Biochemist: The target is RUB1, a NEDD8-like protein from the yeast family Saccharomycetaceae.

Its sequence is: MIVKVKTLTGKEISVELKESDLVYHIKELLEEKEGIPPSQQRLIFQGKQIDDKLTVTDAHLVEGMQLHLVLTLRGGN

The starting minibinder, 83 residues long, is: SEAERERAGEELLRNNKNLMRMVLEEALGNPDITPAILRRAFQDIVDMAVSYARYQGLDAARMRRELTAFMERLLEEFRRARQ

Folding the sequences together gives this model.
């Protein structure tokens, strides 16, 4: 499935996922694409940070869903 | 029920205010972000939250009013920090 990740600058990054992938895998794909370490990434859906340890299925991610990527310099949550 | 919808609306409002604060924090740490860029990012958040509220049968008009007011406060905070 494809989910879209939107940054502060309005850039939209598509990532391809399998249902068994962890949410953390999205951060790994974003590191490949954008060079941002996962420790600096926060993935947000509808204002809520998504738990890295959930699978795509357990996090209820669906095709075409849009997430926000918020960056932190302190390796935050 | 109406009580359940009100609680869901309050949660959605709170969650999106938290997101807008996170976006403000990121913007303050990036000197390339202008007030215009930040406003666009906030407006996108407001529009999505309003659309989601409408889809869920929540008070979308209130959502727009409250998030827009919050956006204006955060933009003022951003401008003051950049002076």
């Amino acid at each position: 499935m494809i989910v879209k990740v939107k940054t502060l600058t309005g850039k939209e990054i598509s990532v391809e996922l399998k249902e068994s992938d962890l949410v953390y895998h999205i951060k790994e794909l974003l590191e490949e694409k954008e060079g941002i370490p996962p420790s600096q990434q926060r993935l947000i859906f509808q204002g809520k940070q998504i738990d890295d340890k959930l699978t795509v299925t357990d996090a209820h991610l669906v095709e075409g869903m849009q997430l926000h990527l918020v960056l932190t310099l302190r390796g935050g949550n | 029920s109406e009580a359940e919808r009100e609680r869901a609306g309050e949660e959605l409002l709170r969650n999106n205010k938290n997101l807008m604060r996170m976006v403000l924090e990121e913007a303050l740490g990036n000197p390339d972000i202008t007030p215009a860029i930040l406003r666009r990012a906030f407006q996108d958040i407001v529009d999505m939250a309003v659309s989601y509220a409408r889809y869920q049968g929540l008070d979308a008009a209130r959502m727009r009013r409250e998030l827009t007011a919050f956006m204006e406060r955060l933009l003022e905070e951003f401008r003051r920090a950049r002076q």

Where do they meet?

Structural biologist: On the target's sheet around I44, H68 and V70, with L8 and L71 on one side and the Q46 to K48 loop on the other. The binder covers this face with its first two helices. All structures and changes in binding here are computed, not measured.

Biochemist: Could the binder replacements N15D and R54A weaken the interaction?

Structural biologist: Unlikely; they are predicted to strengthen it, making this the best design so far. D15 lies against target G47 and K48 as the asparagine did, but adds a salt bridge to K48. That probably outweighs binder R14 now sitting near the same positive charge. Position 54 makes no lasting contact, though its share cannot be separated.

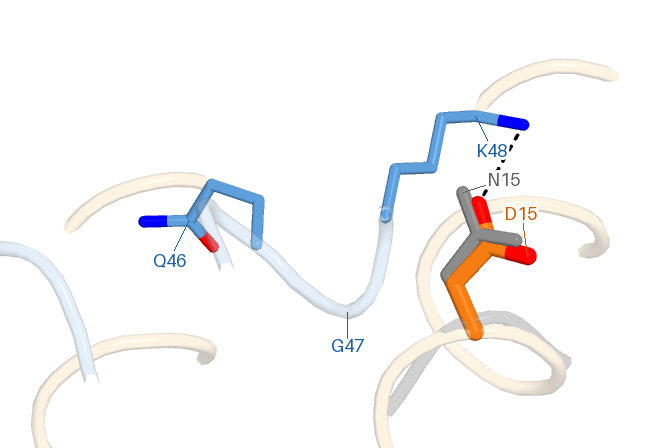
N15D beside target G47 and K48, with the old side chain gray, the new one orange and target residues blue. In every panel, a dashed line is a polar contact in that particular model; the description keeps to bonds found in a majority of the models.

Biochemist: Give me a call on M22Q, A27R and A41E: keep, cut, or indifferent?

Structural biologist: Cut; predicted binding worsens greatly, and the binder cannot be placed reliably. M22 rested on target R42 and I44, and both alanines were near target L8. Polar or charged groups probably suit that largely greasy surface poorly.

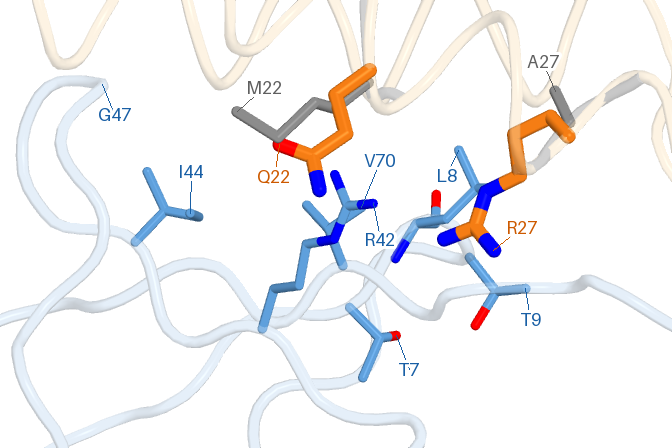
M22Q and A27R, overlaid on the earlier pose, with target L8, R42 and I44.

Biochemist: Would you expect E26L to help this binder engage the target?

Structural biologist: No, it should hinder engagement severely. E26 lies against target L8 and L71 and hydrogen-bonds to the L71 backbone. A leucine side chain cannot make that bond, which may be why no convincing complex emerges.

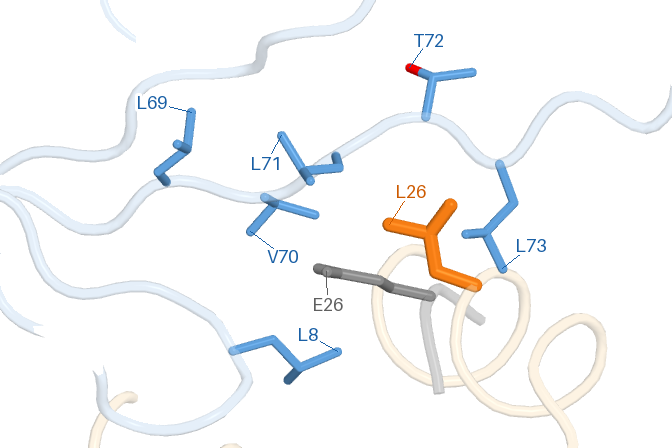
E26L near target L8, V70 and L71.

Biochemist: Could D15P, I37V and Y52F weaken the interaction?

Structural biologist: Yes, weaker binding is predicted, with the placement uncertain. Proline cannot form the salt bridge to target K48 and may distort the first helix. But I37 grazed target L8 and T9, and Y52 met target Q46, so the blame may be shared.

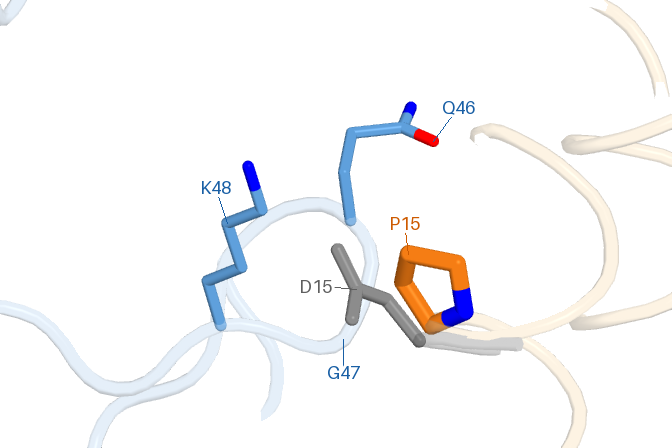
D15P beside target Q46, G47 and K48.

Biochemist: Your call on E26W with L38Y?

Structural biologist: Cut; modelled binding is far worse, with no dependable arrangement. Tryptophan may be too bulky where E26 reached the backbone of target L71, and tyrosine adds bulk where L38 only brushed target L8.

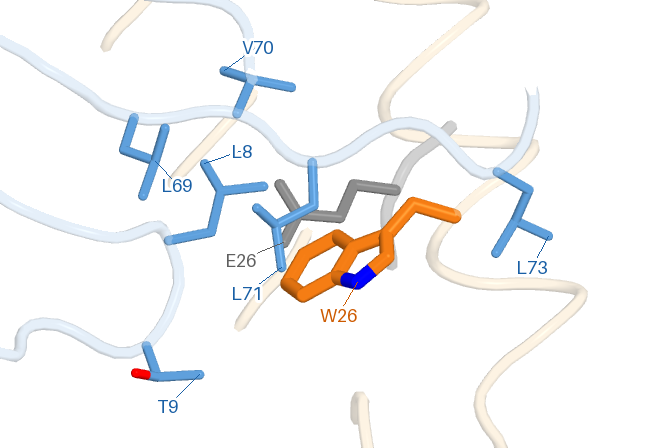
E26W near target L8, T9 and L71.

Biochemist: Would you expect I33Y and A41F to help?

Structural biologist: No, they should hinder engagement greatly. Both original residues touch target L8, and two aromatic rings plausibly overcrowd it, although the new contacts are too uncertain to tell.

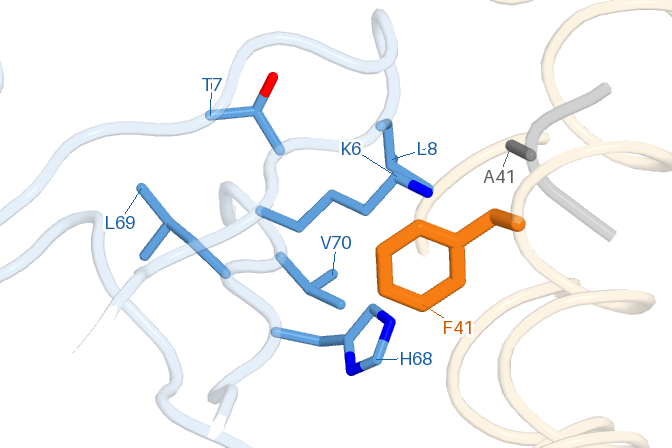
A41F near target K6, L8 and H68.

Biochemist: Could R14G with E26L weaken binding?

Structural biologist: Yes, the predicted loss is large, and no clear binding mode remains. Any relief from removing R14's charge near target K48 seems unable to offset losing E26's hydrogen bond. Glycine may also loosen the helix.

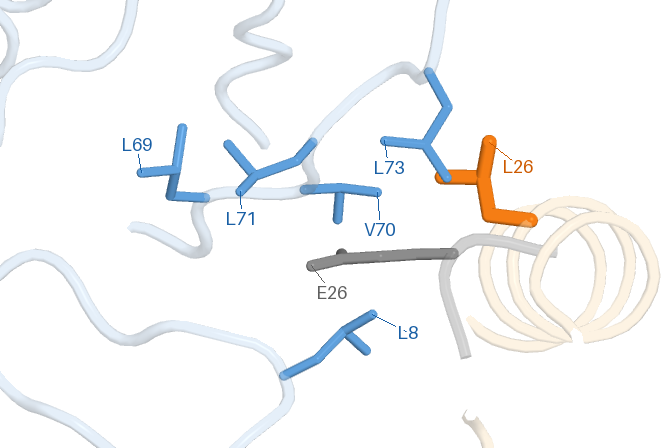
E26L with target L8, L71 and L73.

Biochemist: Keep, cut, or indifferent on L19H?

Structural biologist: Keep; predicted binding improves greatly, and this becomes the best design so far. Histidine touches target I44, G47 and H68 just as leucine did. Meanwhile binder V23 gains contact with target L8, and binder I45 eases off target H68. The compact, flat ring may seat the helices better, but the contacts alone don't explain so large a gain.

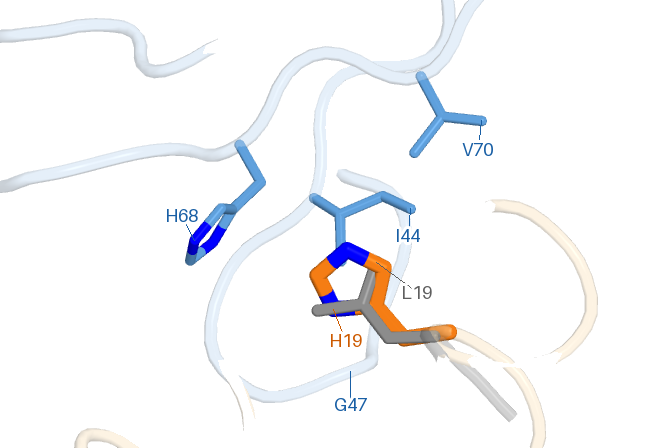
L19H among target I44, G47, H68 and V70.

Biochemist: Would E26Q help engagement?

Structural biologist: No, it is expected to hinder it. Glutamine retains the contacts with target L8 and L71, including the backbone hydrogen bond. That suggests glutamate's charge matters, perhaps because a carboxylate accepts a stronger hydrogen bond.

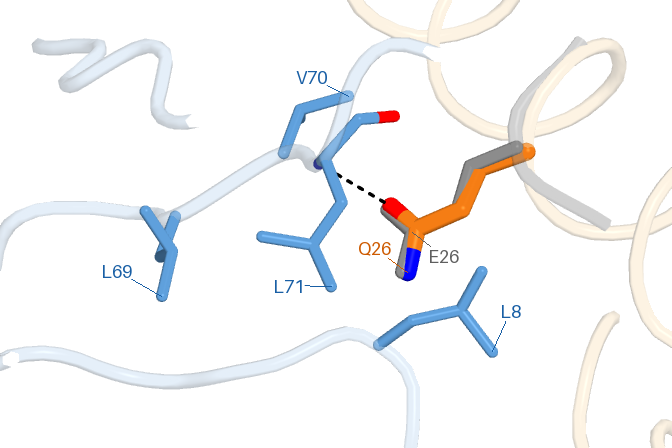
E26Q beside target L8 and L71.

Biochemist: Could H19Y weaken the interaction?

Structural biologist: Yes, it is predicted to weaken it sharply. Tyrosine keeps histidine's contacts, reaches target V70 and hydrogen-bonds to target H68. However, binder D15 loses its salt bridge, and binder V23 and A41 leave target L8. The larger ring seems to gain locally at the expense of the overall fit.

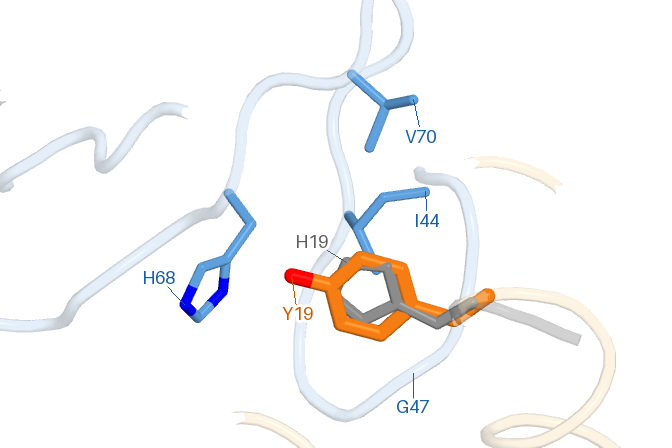
H19Y among target I44, H68 and V70.

Biochemist: Give me a call on H19F with E26D.

Structural biologist: Cut; computed binding is much worse. Both residues keep the old contacts and add target V70, but binder V23 and A41 lose target L8, and binder M48 loses target Q66. A bigger ring and a shorter acid may together shift the binder.

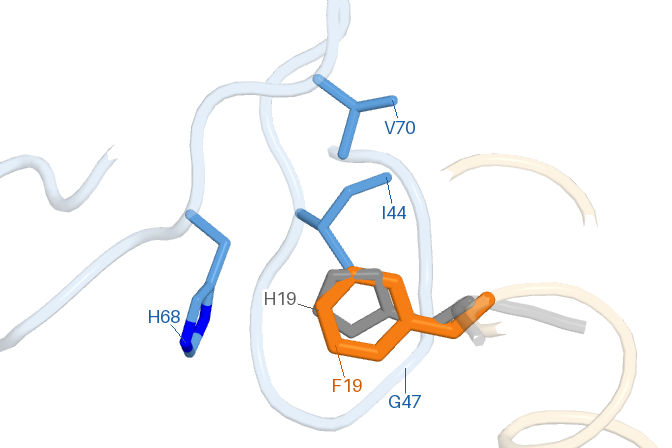
H19F near target I44, H68 and V70.

Biochemist: Would you expect I33V and M48S to help?

Structural biologist: No, predicted engagement is about the same, so neither is carried forward. V33 still touches target L8. S48 trades methionine's packing against target Q66 and H68 for a hydrogen bond to target Q46, whose backbone also gains one from binder N16. These changes may cancel out.

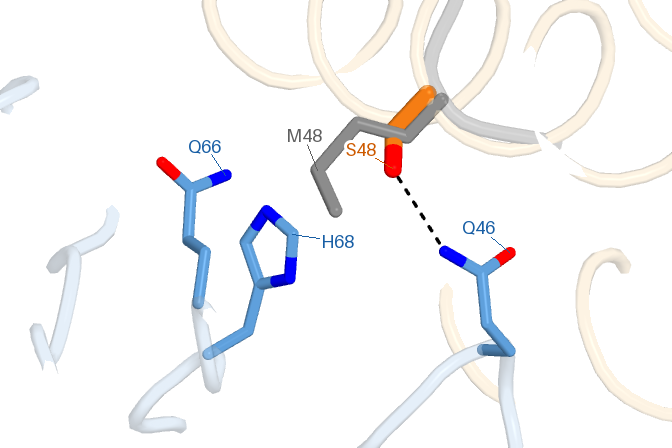
M48S with target Q46, Q66 and H68.

Biochemist: With H19 in place, could E26L weaken binding?

Structural biologist: Yes, a large loss is again predicted. Leucine only skims target L8, V70 and L71, the backbone hydrogen bond is gone, and binder V23 loses target L8. Hydrophobicity appears to be no substitute for that polar anchor.

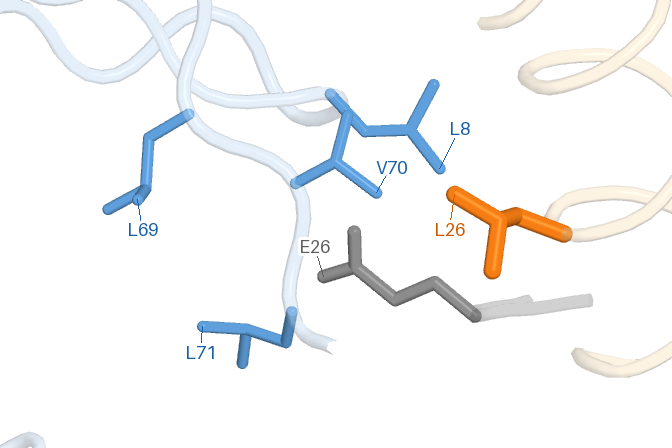
E26L beside target L8, V70 and L71.

Biochemist: Keep, cut, or indifferent on D32R, I45V and Y52A?

Structural biologist: Keep; modelled binding improves, so all three join the best design so far. Position 32 has no stable contact either way, V45 gives up a marginal one with target H68, and A52 still meets target Q46. Binder N16 gains a hydrogen bond to the Q46 backbone. Smaller side chains may let that loop settle closer, but no single replacement can take the credit.

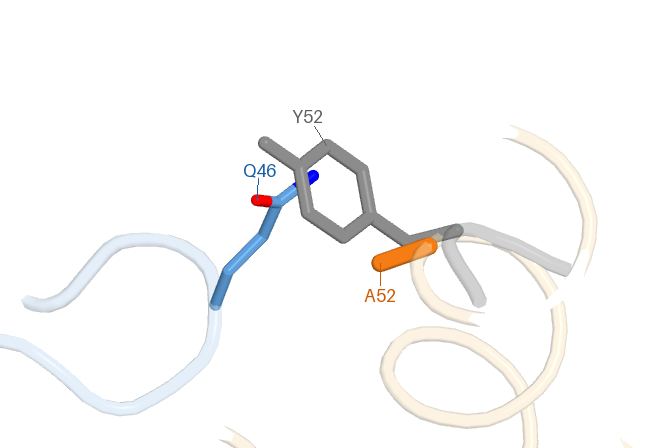
Y52A beside target Q46.

Biochemist: Would H19Q with E26K help engagement?

Structural biologist: No, it should suffer badly, and no trustworthy placement emerges. Glutamine removes the ring lying over target I44, while lysine reverses the charge beside target L71. Either could contribute.

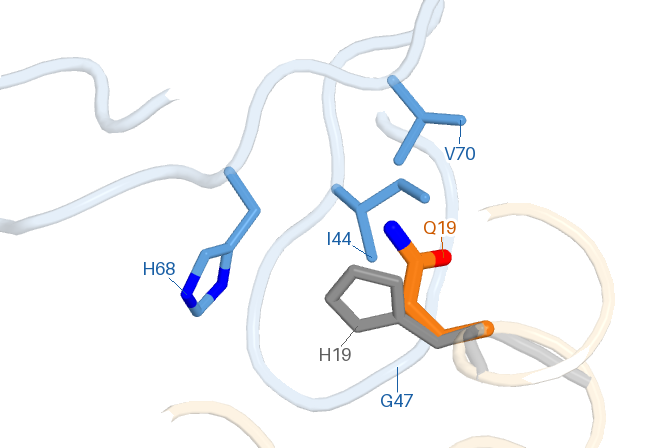
H19Q, overlaid on the earlier pose, with target I44, G47 and H68.

Biochemist: Could D15N and Q56D weaken the interaction?

Structural biologist: Yes, that is the prediction. N15 retains only target G47, and the salt bridges from binder positions 11 and 15 to target K48 both disappear. D56 loses just a faint contact with target Q46, so the charge at 15 is the likelier cause, though it is not isolated.

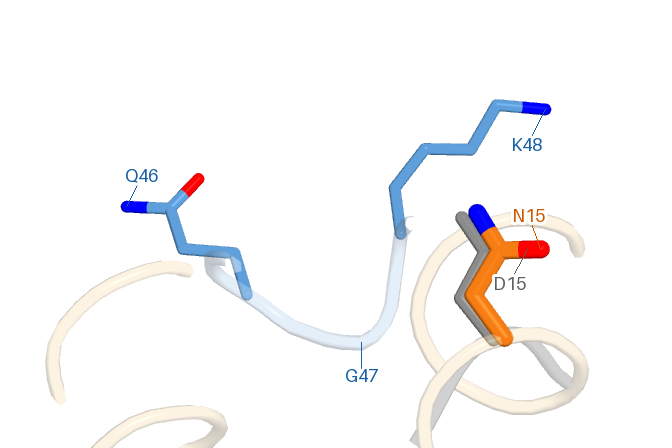
D15N beside target G47 and K48.

Biochemist: Your call on H19F alone?

Structural biologist: Cut; predicted binding worsens. Phenylalanine adds target V70 to histidine's contacts, but binder M48 loses target H68. Histidine's smaller, polar ring seems to fit better.

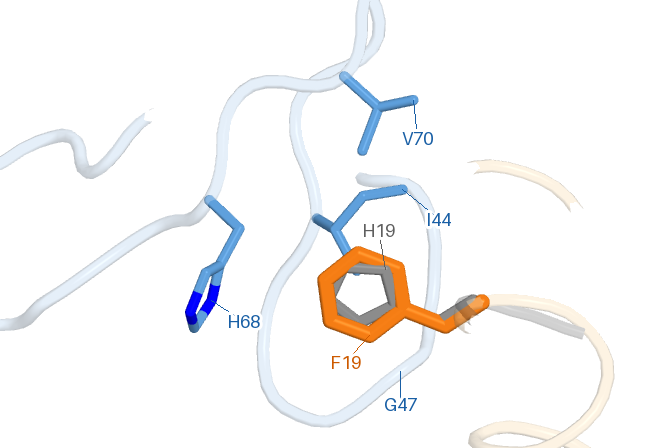
H19F among target I44, G47, H68 and V70.

Biochemist: Would you expect E26K alone to help?

Structural biologist: No, it should hinder engagement greatly, leaving the binder's position unresolved. Lysine's charged amine cannot accept a hydrogen bond, so it probably cannot hold the backbone of target L71 as glutamate does.

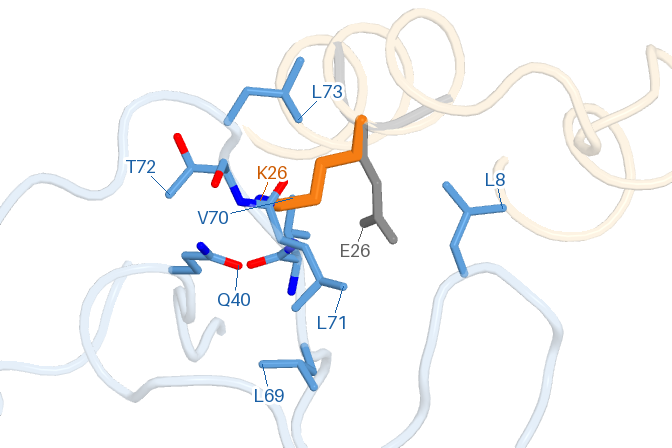
E26K, overlaid on the earlier pose, with target L8, L71 and L73.

Biochemist: Could E26I weaken the interaction?

Structural biologist: Yes, computed binding is far weaker, with no well-defined complex. Like leucine, isoleucine offers the backbone of target L71 no polar partner, which is the likely cost.

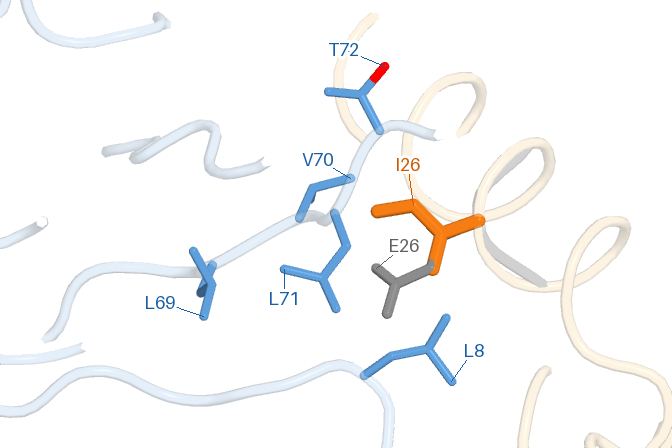
E26I, overlaid on the earlier pose, with target L8, V70 and L71.

Biochemist: Which design is best overall?

Structural biologist: The variant carrying N15D, L19H, D32R, I45V, Y52A and R54A. It is predicted to bind far better than the start, and its interface is modelled with confidence.

Its sequence is: SEAERERAGEELLRDNKNHMRMVLEEALGNPRITPAILRRAFQDVVDMAVSAAAYQGLDAARMRRELTAFMERLLEEFRRARQ

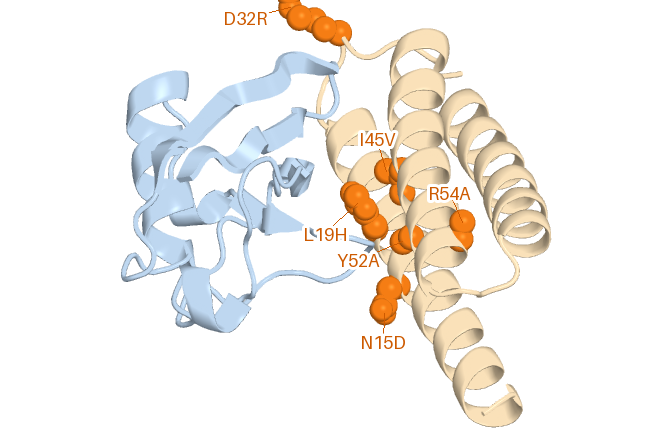
The final complex, with the target pale blue, the binder pale orange and side chains that differ from the start as orange spheres.

Biochemist: So what does this target want from a binder?

Structural biologist: The predictions most clearly favor glutamate at binder position 26, bonded to the backbone of target L71, and histidine at 19, over target I44, G47 and H68. They also appear to favor acids facing the target's lysines: E11 and D15 at K48, and D44 at K6, though E11 and D44 are never varied. Modest nonpolar side chains at binder positions 23, 33 and 41 surround target L8, and binder M22 covers target I44. At the edge, alanine at 52 suffices beside target Q46, binder N16 holds that residue's backbone, and position 48 seems tolerant.

They argue against replacing E26, even with glutamine, and against leucine or larger rings at 19. Less directly, from combined replacements, they disfavor losing the acid at 15 or adding charge or aromatic bulk around target L8. An extra contact at one position is a poor trade if it unseats the rest of the interface.